Residue replacements in a minibinder against a YlqD family protein

The binder covers a surface where helix meets strand on a YlqD family protein from Desulfitobacteriaceae. The helical side presents mostly long polar and charged side chains, while the strands offer small and branched hydrophobic residues with polar groups among them. The binder is a helical protein of 74 residues.

Target sequence: MSSITIFRQILIKELITEGSKSNTTKQINKEINNVMDELKKFEDNKTKALTEASLRGSDQNQLDRFRQQFENNSSSYHLQRDELLQKLEAVSQFKIGEEIVLASVEGPYELQIGQTLQEATVAEIIIKDGIVVEIRNC

Starting binder sequence: SSEEARRLLRRVLRALRREARRAGEEEARRLRRGIRFVRSLLRVAGVLTRRSVMRALILNANSPRFFRILRRFA

The two are predicted to dock like this:
Amino acid sequence: MSSITIFRQILIKELITEGSKSNTTKQINKEINNVMDELKKFEDNKTKALTEASLRGSDQNQLDRFRQQFENNSSSYHLQRDELLQKLEAVSQFKIGEEIVLASVEGPYELQIGQTLQEATVAEIIIKDGIVVEIRNC
Amino acid sequence: SSEEARRLLRRVLRALRREARRAGEEEARRLRRGIRFVRSLLRVAGVLTRRSVMRALILNANSPRFFRILRRFA
Repeated sequence: MSSITIFRQILIKELITEGSKSNTTKQINKEINNVMDELKKFEDNKTKALTEASLRGSDQNQLDRFRQQFENNSSSYHLQRDELLQKLEAVSQFKIGEEIVLASVEGPYELQIGQTLQEATVAEIIIKDGIVVEIRNC
Repeated sequence: SSEEARRLLRRVLRALRREARRAGEEEARRLRRGIRFVRSLLRVAGVLTRRSVMRALILNANSPRFFRILRRFA
């Protein structure tokens, strides 16, 4: 009887449930709210800075340059929000019972005579609502 | 196909490495996390599809530069 320990890749997948979709959606919405809060702070600072410049007598060319600088800087916040909306759309398209790849990790495996190369090289762990529910030897 | 998945992962990995060198310290840290994730998927690309890879990458994108890379390959 002969065996040898090797290291193989283990693919970690999540089985989609109503709960997992709900939790992921809540986290993405929380991130969107955080981005919108930061944008509001930035817009308030913009308004304050433009008002102060106008009171100091800045002409329209100077005010237009300030506005452009602020618009350039605010585009990052809008990009972040749009990207989070893309994540939300992707999650909305997940179907209950579908398996989504989360990660790949490496672990030891005792390889024995008679096993296929496929069994020896990849395994899958299926997680449902935080609990391992299936282990597959590919 | 798994060939398509592997090609996508390699292209994304190359782009992430380029952007990590150009990004500020905070975003570079996030991009390096993304690089480790992509490398972990490359090790199992033989059992992945392009679709499953793209979905995983979108969920794990953590910076504006990362999202910009993914839009290119959508």

At the start, the binder's second helix and the following loop lie against target strand residues Q9, L11 and S104. Its third helix meets target K87, F94, E98 and V101, and its fourth rests on target E83 and K87. All structures and outcomes here are computed rather than measured, with each effect drawn from a comparison of predicted interfaces. Each variant is compared with its parent sequence, the best design up to that point.

1. Replacing I with T at position 58 leaves predicted affinity about the same. The isoleucine, in the third helix, only grazes target K87 and A90, and the smaller, more polar threonine does likewise. So slight a contact probably gives the side chain little influence. The parent sequence is retained.

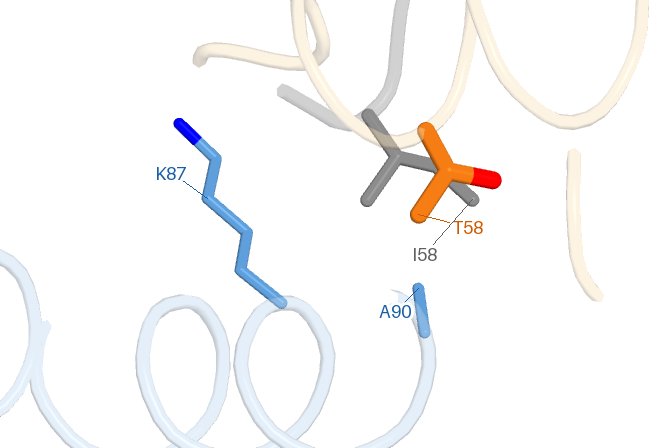
I to T at position 58 beside target K87 and A90, with the old side chain gray, the new one orange and target residues blue. Only one of the repeated predictions is pictured each time, with dashes for its possible hydrogen bonds; the text counts only contacts that most of the models share.

2. This variant combines V to D at position 47 with F to M at position 67, and the modelled interaction gets weaker. In the parent sequence, binder V47 lies at the edge of target L11 and V122, while binder F67 rests against target E83 and K87. The variant cannot be placed reliably on the target. A carboxylate beside hydrophobic residues is a plausible liability, but the pair does not separate the two effects. Neither replacement is kept.

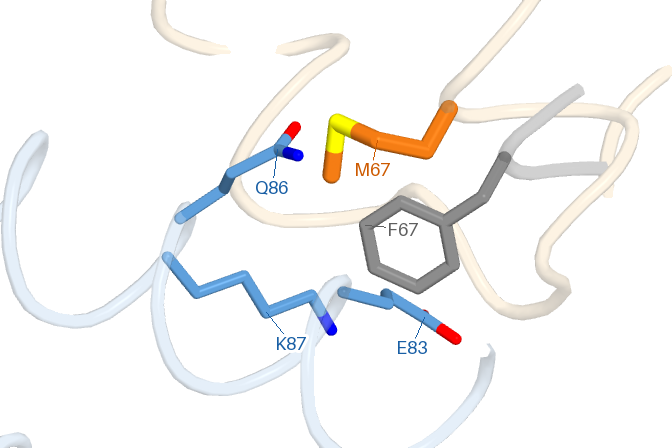
F to M at position 67, with target E83, Q86 and K87.

3. With R to S at position 55, predicted affinity is essentially unchanged. The arginine, in the third helix, lies against target F94 and forms a salt bridge with target E98. Serine keeps the F94 contact and gives up the charge pair, which suggests that this bridge is dispensable in this setting. Arginine stays.

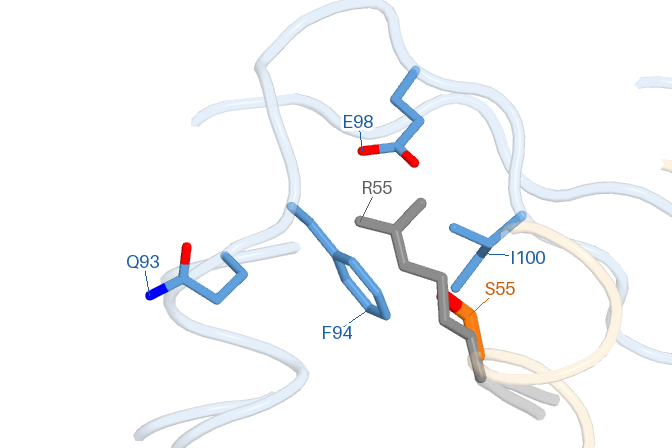
R to S at position 55, with target Q93, F94, E98 and I100.

4. Changing V to A at position 44 makes the modelled interaction stronger. Valine in the second helix contacts the polar target residue Q9, whereas alanine settles against target L11 and V122. The smaller side chain may let the helix sit more snugly on this hydrophobic patch. The variant becomes the parent sequence.

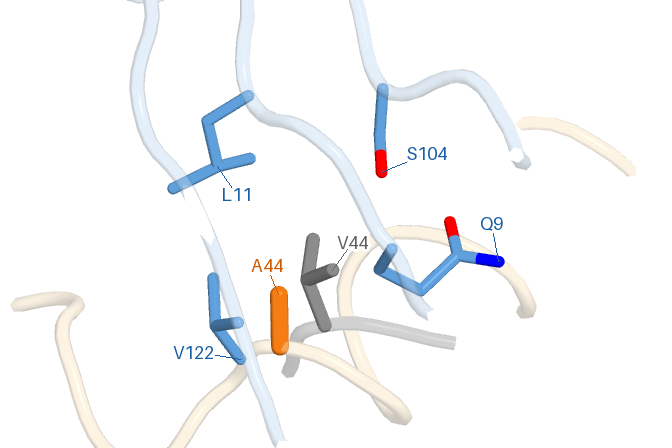
V to A at position 44, with target Q9, L11, S104 and V122.

5. The replacement V to R at position 47 gives higher predicted affinity. In the current parent sequence, this loop valine contacts target C138. Arginine keeps that contact and also reaches target L11 and V122. No salt bridge appears, so the benefit probably comes from its long aliphatic stem, which can cover hydrophobic surface while leaving the charged tip solvated. R47 is carried forward with A44.

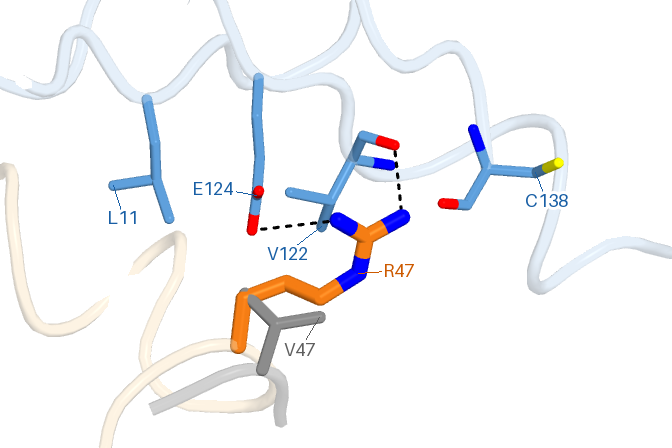
V to R at position 47, with target L11, V122, E124 and C138.

6. With F to K at position 67, predicted affinity is much lower. The phenylalanine in the fourth helix lies across target E83, Q86 and K87, and with lysine the binder has no dependable modelled position. Although these target residues are polar, their carbon stems seem to form a shelf for a nonpolar partner. Lysine could also be repelled by target K87. The replacement is dropped.

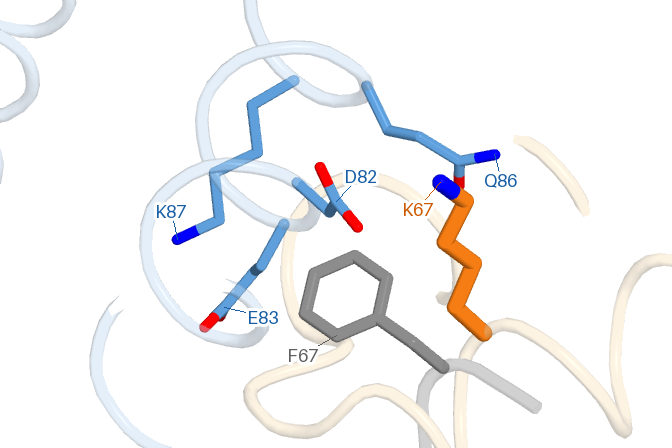
F to K at position 67, with target D82, E83, Q86 and K87.

7. Changing A to V at position 44 restores the starting residue, and the modelled interaction gets weaker. Alanine in this parent sequence touches target Q9 and L11, while valine touches Q9 and V122. As in the earlier comparison, alanine engages L11 and valine does not, suggesting that a branched side chain fits this spot less well. Alanine remains.

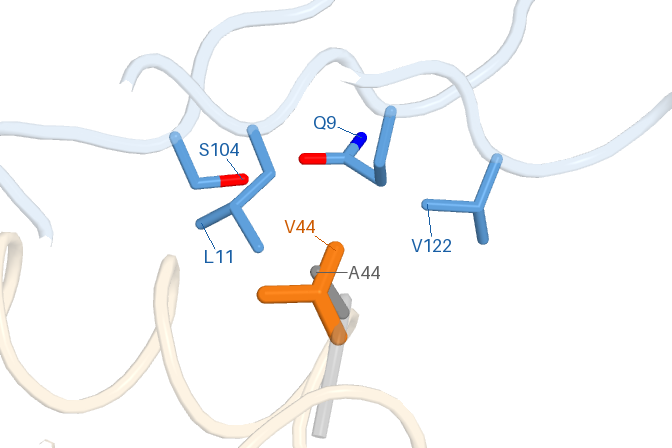
A to V at position 44, with target Q9, L11, S104 and V122.

8. The replacement I to V at position 58 makes no appreciable difference to predicted affinity. Both side chains skim target K87 and A90, and valine also brushes Q86. Elsewhere, binder S40 gains a hydrogen bond to the backbone of target S104, and binder A56 meets target V101, without evident benefit. The parent sequence stands.

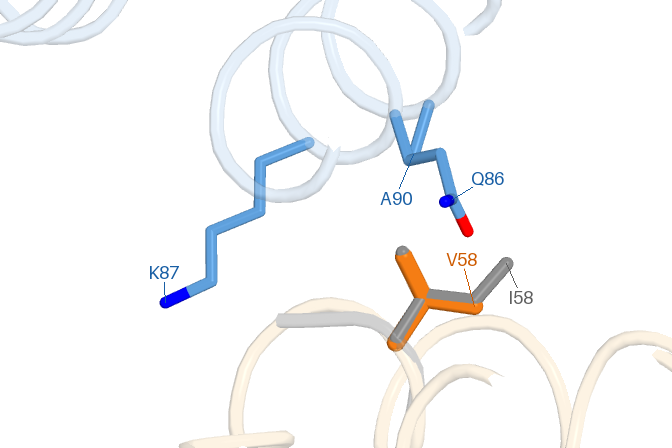
I to V at position 58, with target Q86, K87 and A90.

9. Pairing F to L at position 37 with A to V at position 44 lowers predicted affinity. In the second helix, F37 lightly touches target L102 and A103, and leucine sits more firmly against A103. Valine at 44 again trades target L11 for V122. Binder A56 gains contact with target V101, but binder S40 loses its backbone hydrogen bond to target S104. Valine alone is already unfavorable, so the leucine's own effect is unclear. Both are discarded.

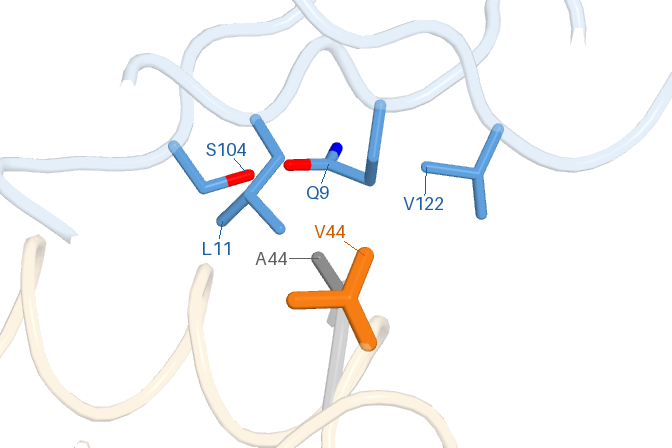
A to V at position 44, shown among target Q9, L11, S104 and V122.

10. This variant carries N to K at position 60 and F to M at position 67, and the modelled interaction gets stronger. Position 60, in the third helix, only brushes target L102 with either residue. Methionine covers the same target E83, Q86 and K87 as phenylalanine, while binder A56 and I58 gain contacts with target V101 and A90, respectively. A flexible nonpolar residue may help the neighboring helix settle, but neither replacement can be credited alone. The result also casts suspicion on the aspartate in variant 2, although the parent sequence differs. Both replacements are kept.

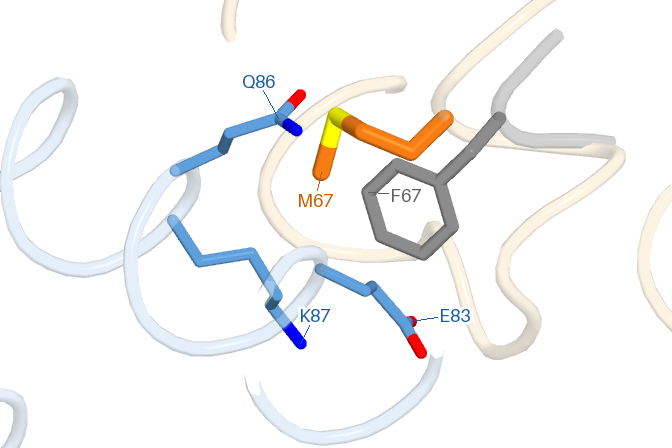
F to M at position 67, shown against target E83, Q86 and K87.

11. Replacing S with Y at position 63 makes the modelled interaction far weaker. The loop serine forms a backbone hydrogen bond to target E83, whereas tyrosine finds no stable contact. The disturbance spreads through the binder: L59 loses its backbone hydrogen bond to target K87, M67 leaves target Q86, and P64 exchanges target L79 for E83. The bulky ring probably disrupts how the loop and adjoining helices are seated. Serine is retained.

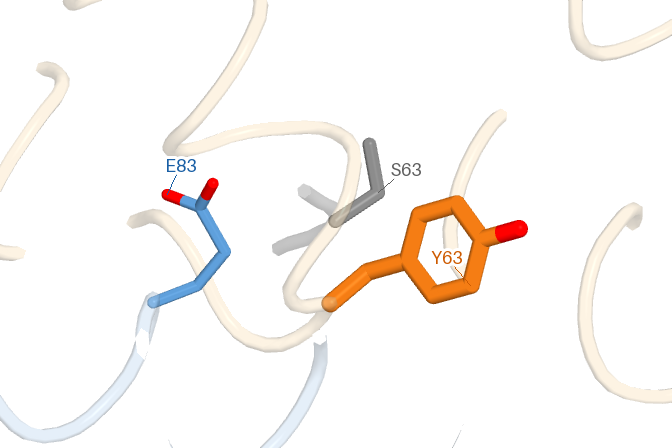
S to Y at position 63, with target E83.

12. With L to R at position 59, predicted affinity is lower. The leucine in the third helix lies against target F94, and its backbone hydrogen-bonds to target K87. Arginine keeps both, touches target T24 and forms a salt bridge with target E14. Binder L41 and A45 gain contacts with target V101 and T121, and the binder's R47 backbone bonds to target K13. However, R47 leaves target V122, and binder S63 loses its bond to target E83. The binder appears to shift, and the new contacts may not repay the cost of partly burying a charge. Leucine stays.

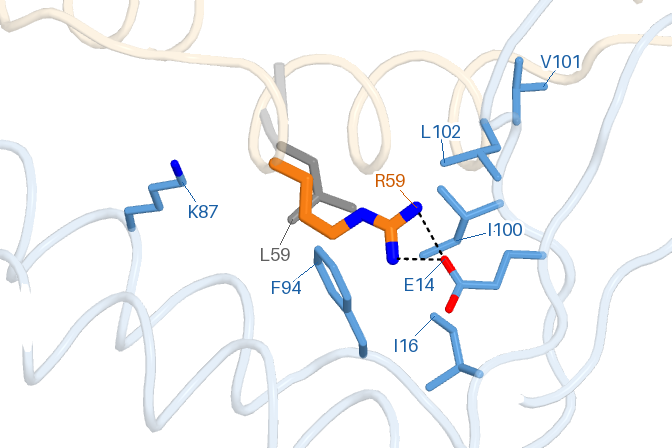
L to R at position 59, with target E14, I16, K87, F94, I100, V101 and L102.

13. Together, N to D at position 62 and R to V at position 71 leave the modelled interaction about as strong as before. Loop position 62 loses a faint contact with target E83, and valine in the fourth helix only grazes target Q86, against which arginine rests. Binder S63 also loses its backbone hydrogen bond to target E83, so that loss alone is unlikely to explain variants 11 and 12. Neither replacement is adopted.

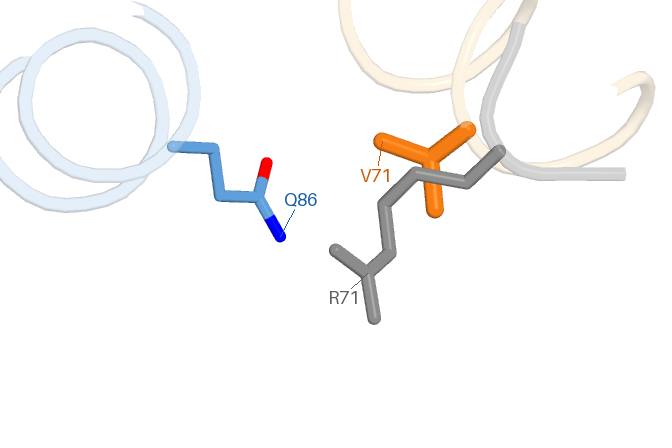
R to V at position 71, with target Q86.

14. Changing R to L at position 55 weakens the modelled interaction. Arginine here contacts target F94 and I100 and pairs with target E98. Leucine keeps F94 and picks up target A90, but loses I100 and the salt bridge. Binder R47 and L48 gain contacts with target L11 and V101, and binder R51 bonds to the backbone of target Q93. Since serine gives up the bridge harmlessly in an earlier parent sequence, leucine's shape or the lost I100 contact may matter more than charge. Arginine is kept.

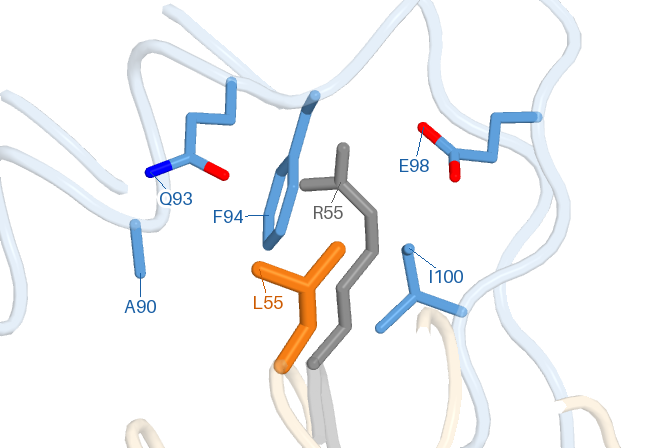
R to L at position 55, with target A90, Q93, F94, E98 and I100.

15. The replacement P to I at position 64 gives lower predicted affinity. Both residues sit against target L79 and Q80, so the contacts do not explain the difference. Proline restricts the backbone and may help set the start of the fourth helix. It remains in the parent sequence.

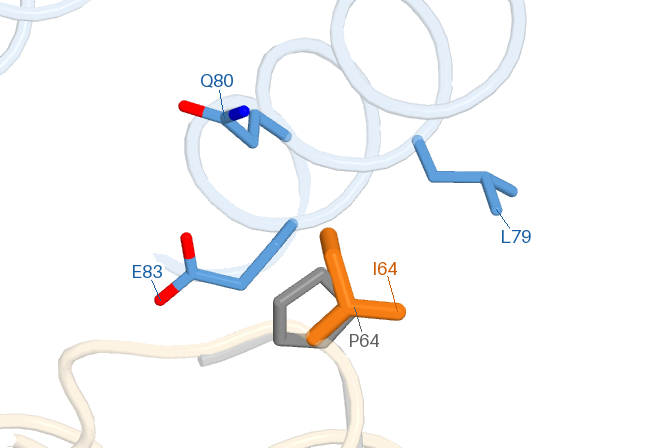
P to I at position 64, with target L79, Q80 and E83.

16. With L to K at position 59, the modelled interaction gets weaker. Like arginine, lysine keeps the backbone bond to target K87, reaches target T24 and pairs with target E14, but it also loses leucine's contact with target F94. Binder L41 gains target V101, binder R47 trades target V122 for backbone hydrogen bonds to target K13 and E124, and binder S63 releases target E83. The similar behavior of both basic residues suggests that a compact hydrophobic side chain suits this site better. Lysine is not carried forward.

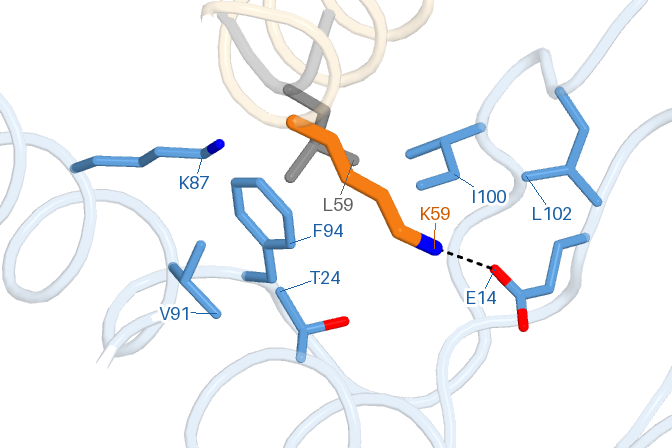
L to K at position 59, with target E14, T24, K87, V91, F94, I100 and L102.

17. Replacing F with V at position 37 lowers predicted affinity. In this parent sequence the ring rests on target L102, and valine, probably too short, makes no lasting target contact. Binder S40 gains a hydrogen bond to the backbone of target S104, but binder R55 and I58 lose their contacts with target I100 and A90. Phenylalanine is retained.

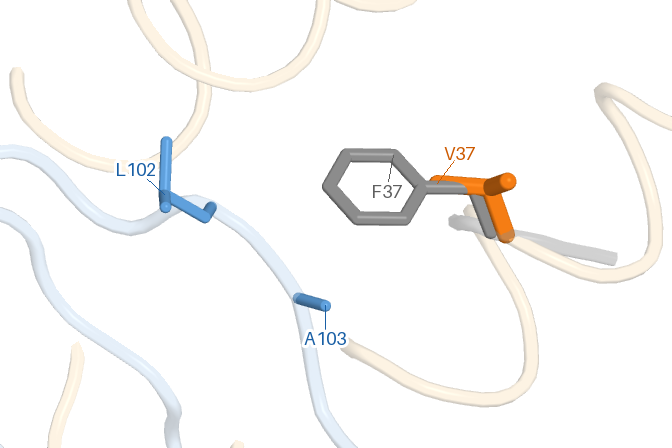
F to V at position 37, with target L102 and A103.

The best design overall is variant 10, whose predicted affinity is much higher than that of the starting binder. It carries V to A at position 44, V to R at position 47, N to K at position 60 and F to M at position 67.

Final binder sequence: SSEEARRLLRRVLRALRREARRAGEEEARRLRRGIRFVRSLLRAAGRLTRRSVMRALILKANSPRFMRILRRFA

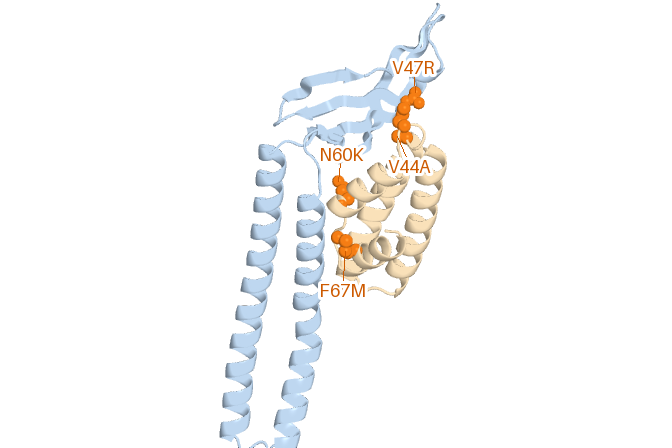
The whole final complex, with the target pale blue, the binder pale orange and the side chains that differ from the start as orange spheres.

Against the target's strands, the predictions favor side chains sized to the hydrophobic surface: a small alanine at binder position 44 beside target L11, a long-stemmed arginine at 47 over target V122, and a large phenylalanine at 37 reaching target L102. On the helical side, they favor leucine at binder position 59 against target F94 and a nonpolar residue at 67 across target E83, Q86 and K87, best seen as methionine together with K60. Between these positions, a small serine at 63 and proline at 64 appear to support the turn, while the backbones of binder L59 and A61 hydrogen-bond to target K87.

Binder R51 and R55 pair with target E98, though serine is tolerated at 55 in the starting design, and positions 58, 62 and 71 accept the replacements tried. The predictions disfavor valine at 37 or 44, leucine at 55, a positive charge at 59, isoleucine at 64, possibly aspartate at 47, and above all tyrosine at 63 or lysine at 67. On this target they favor well-fitted nonpolar contact over an added salt bridge.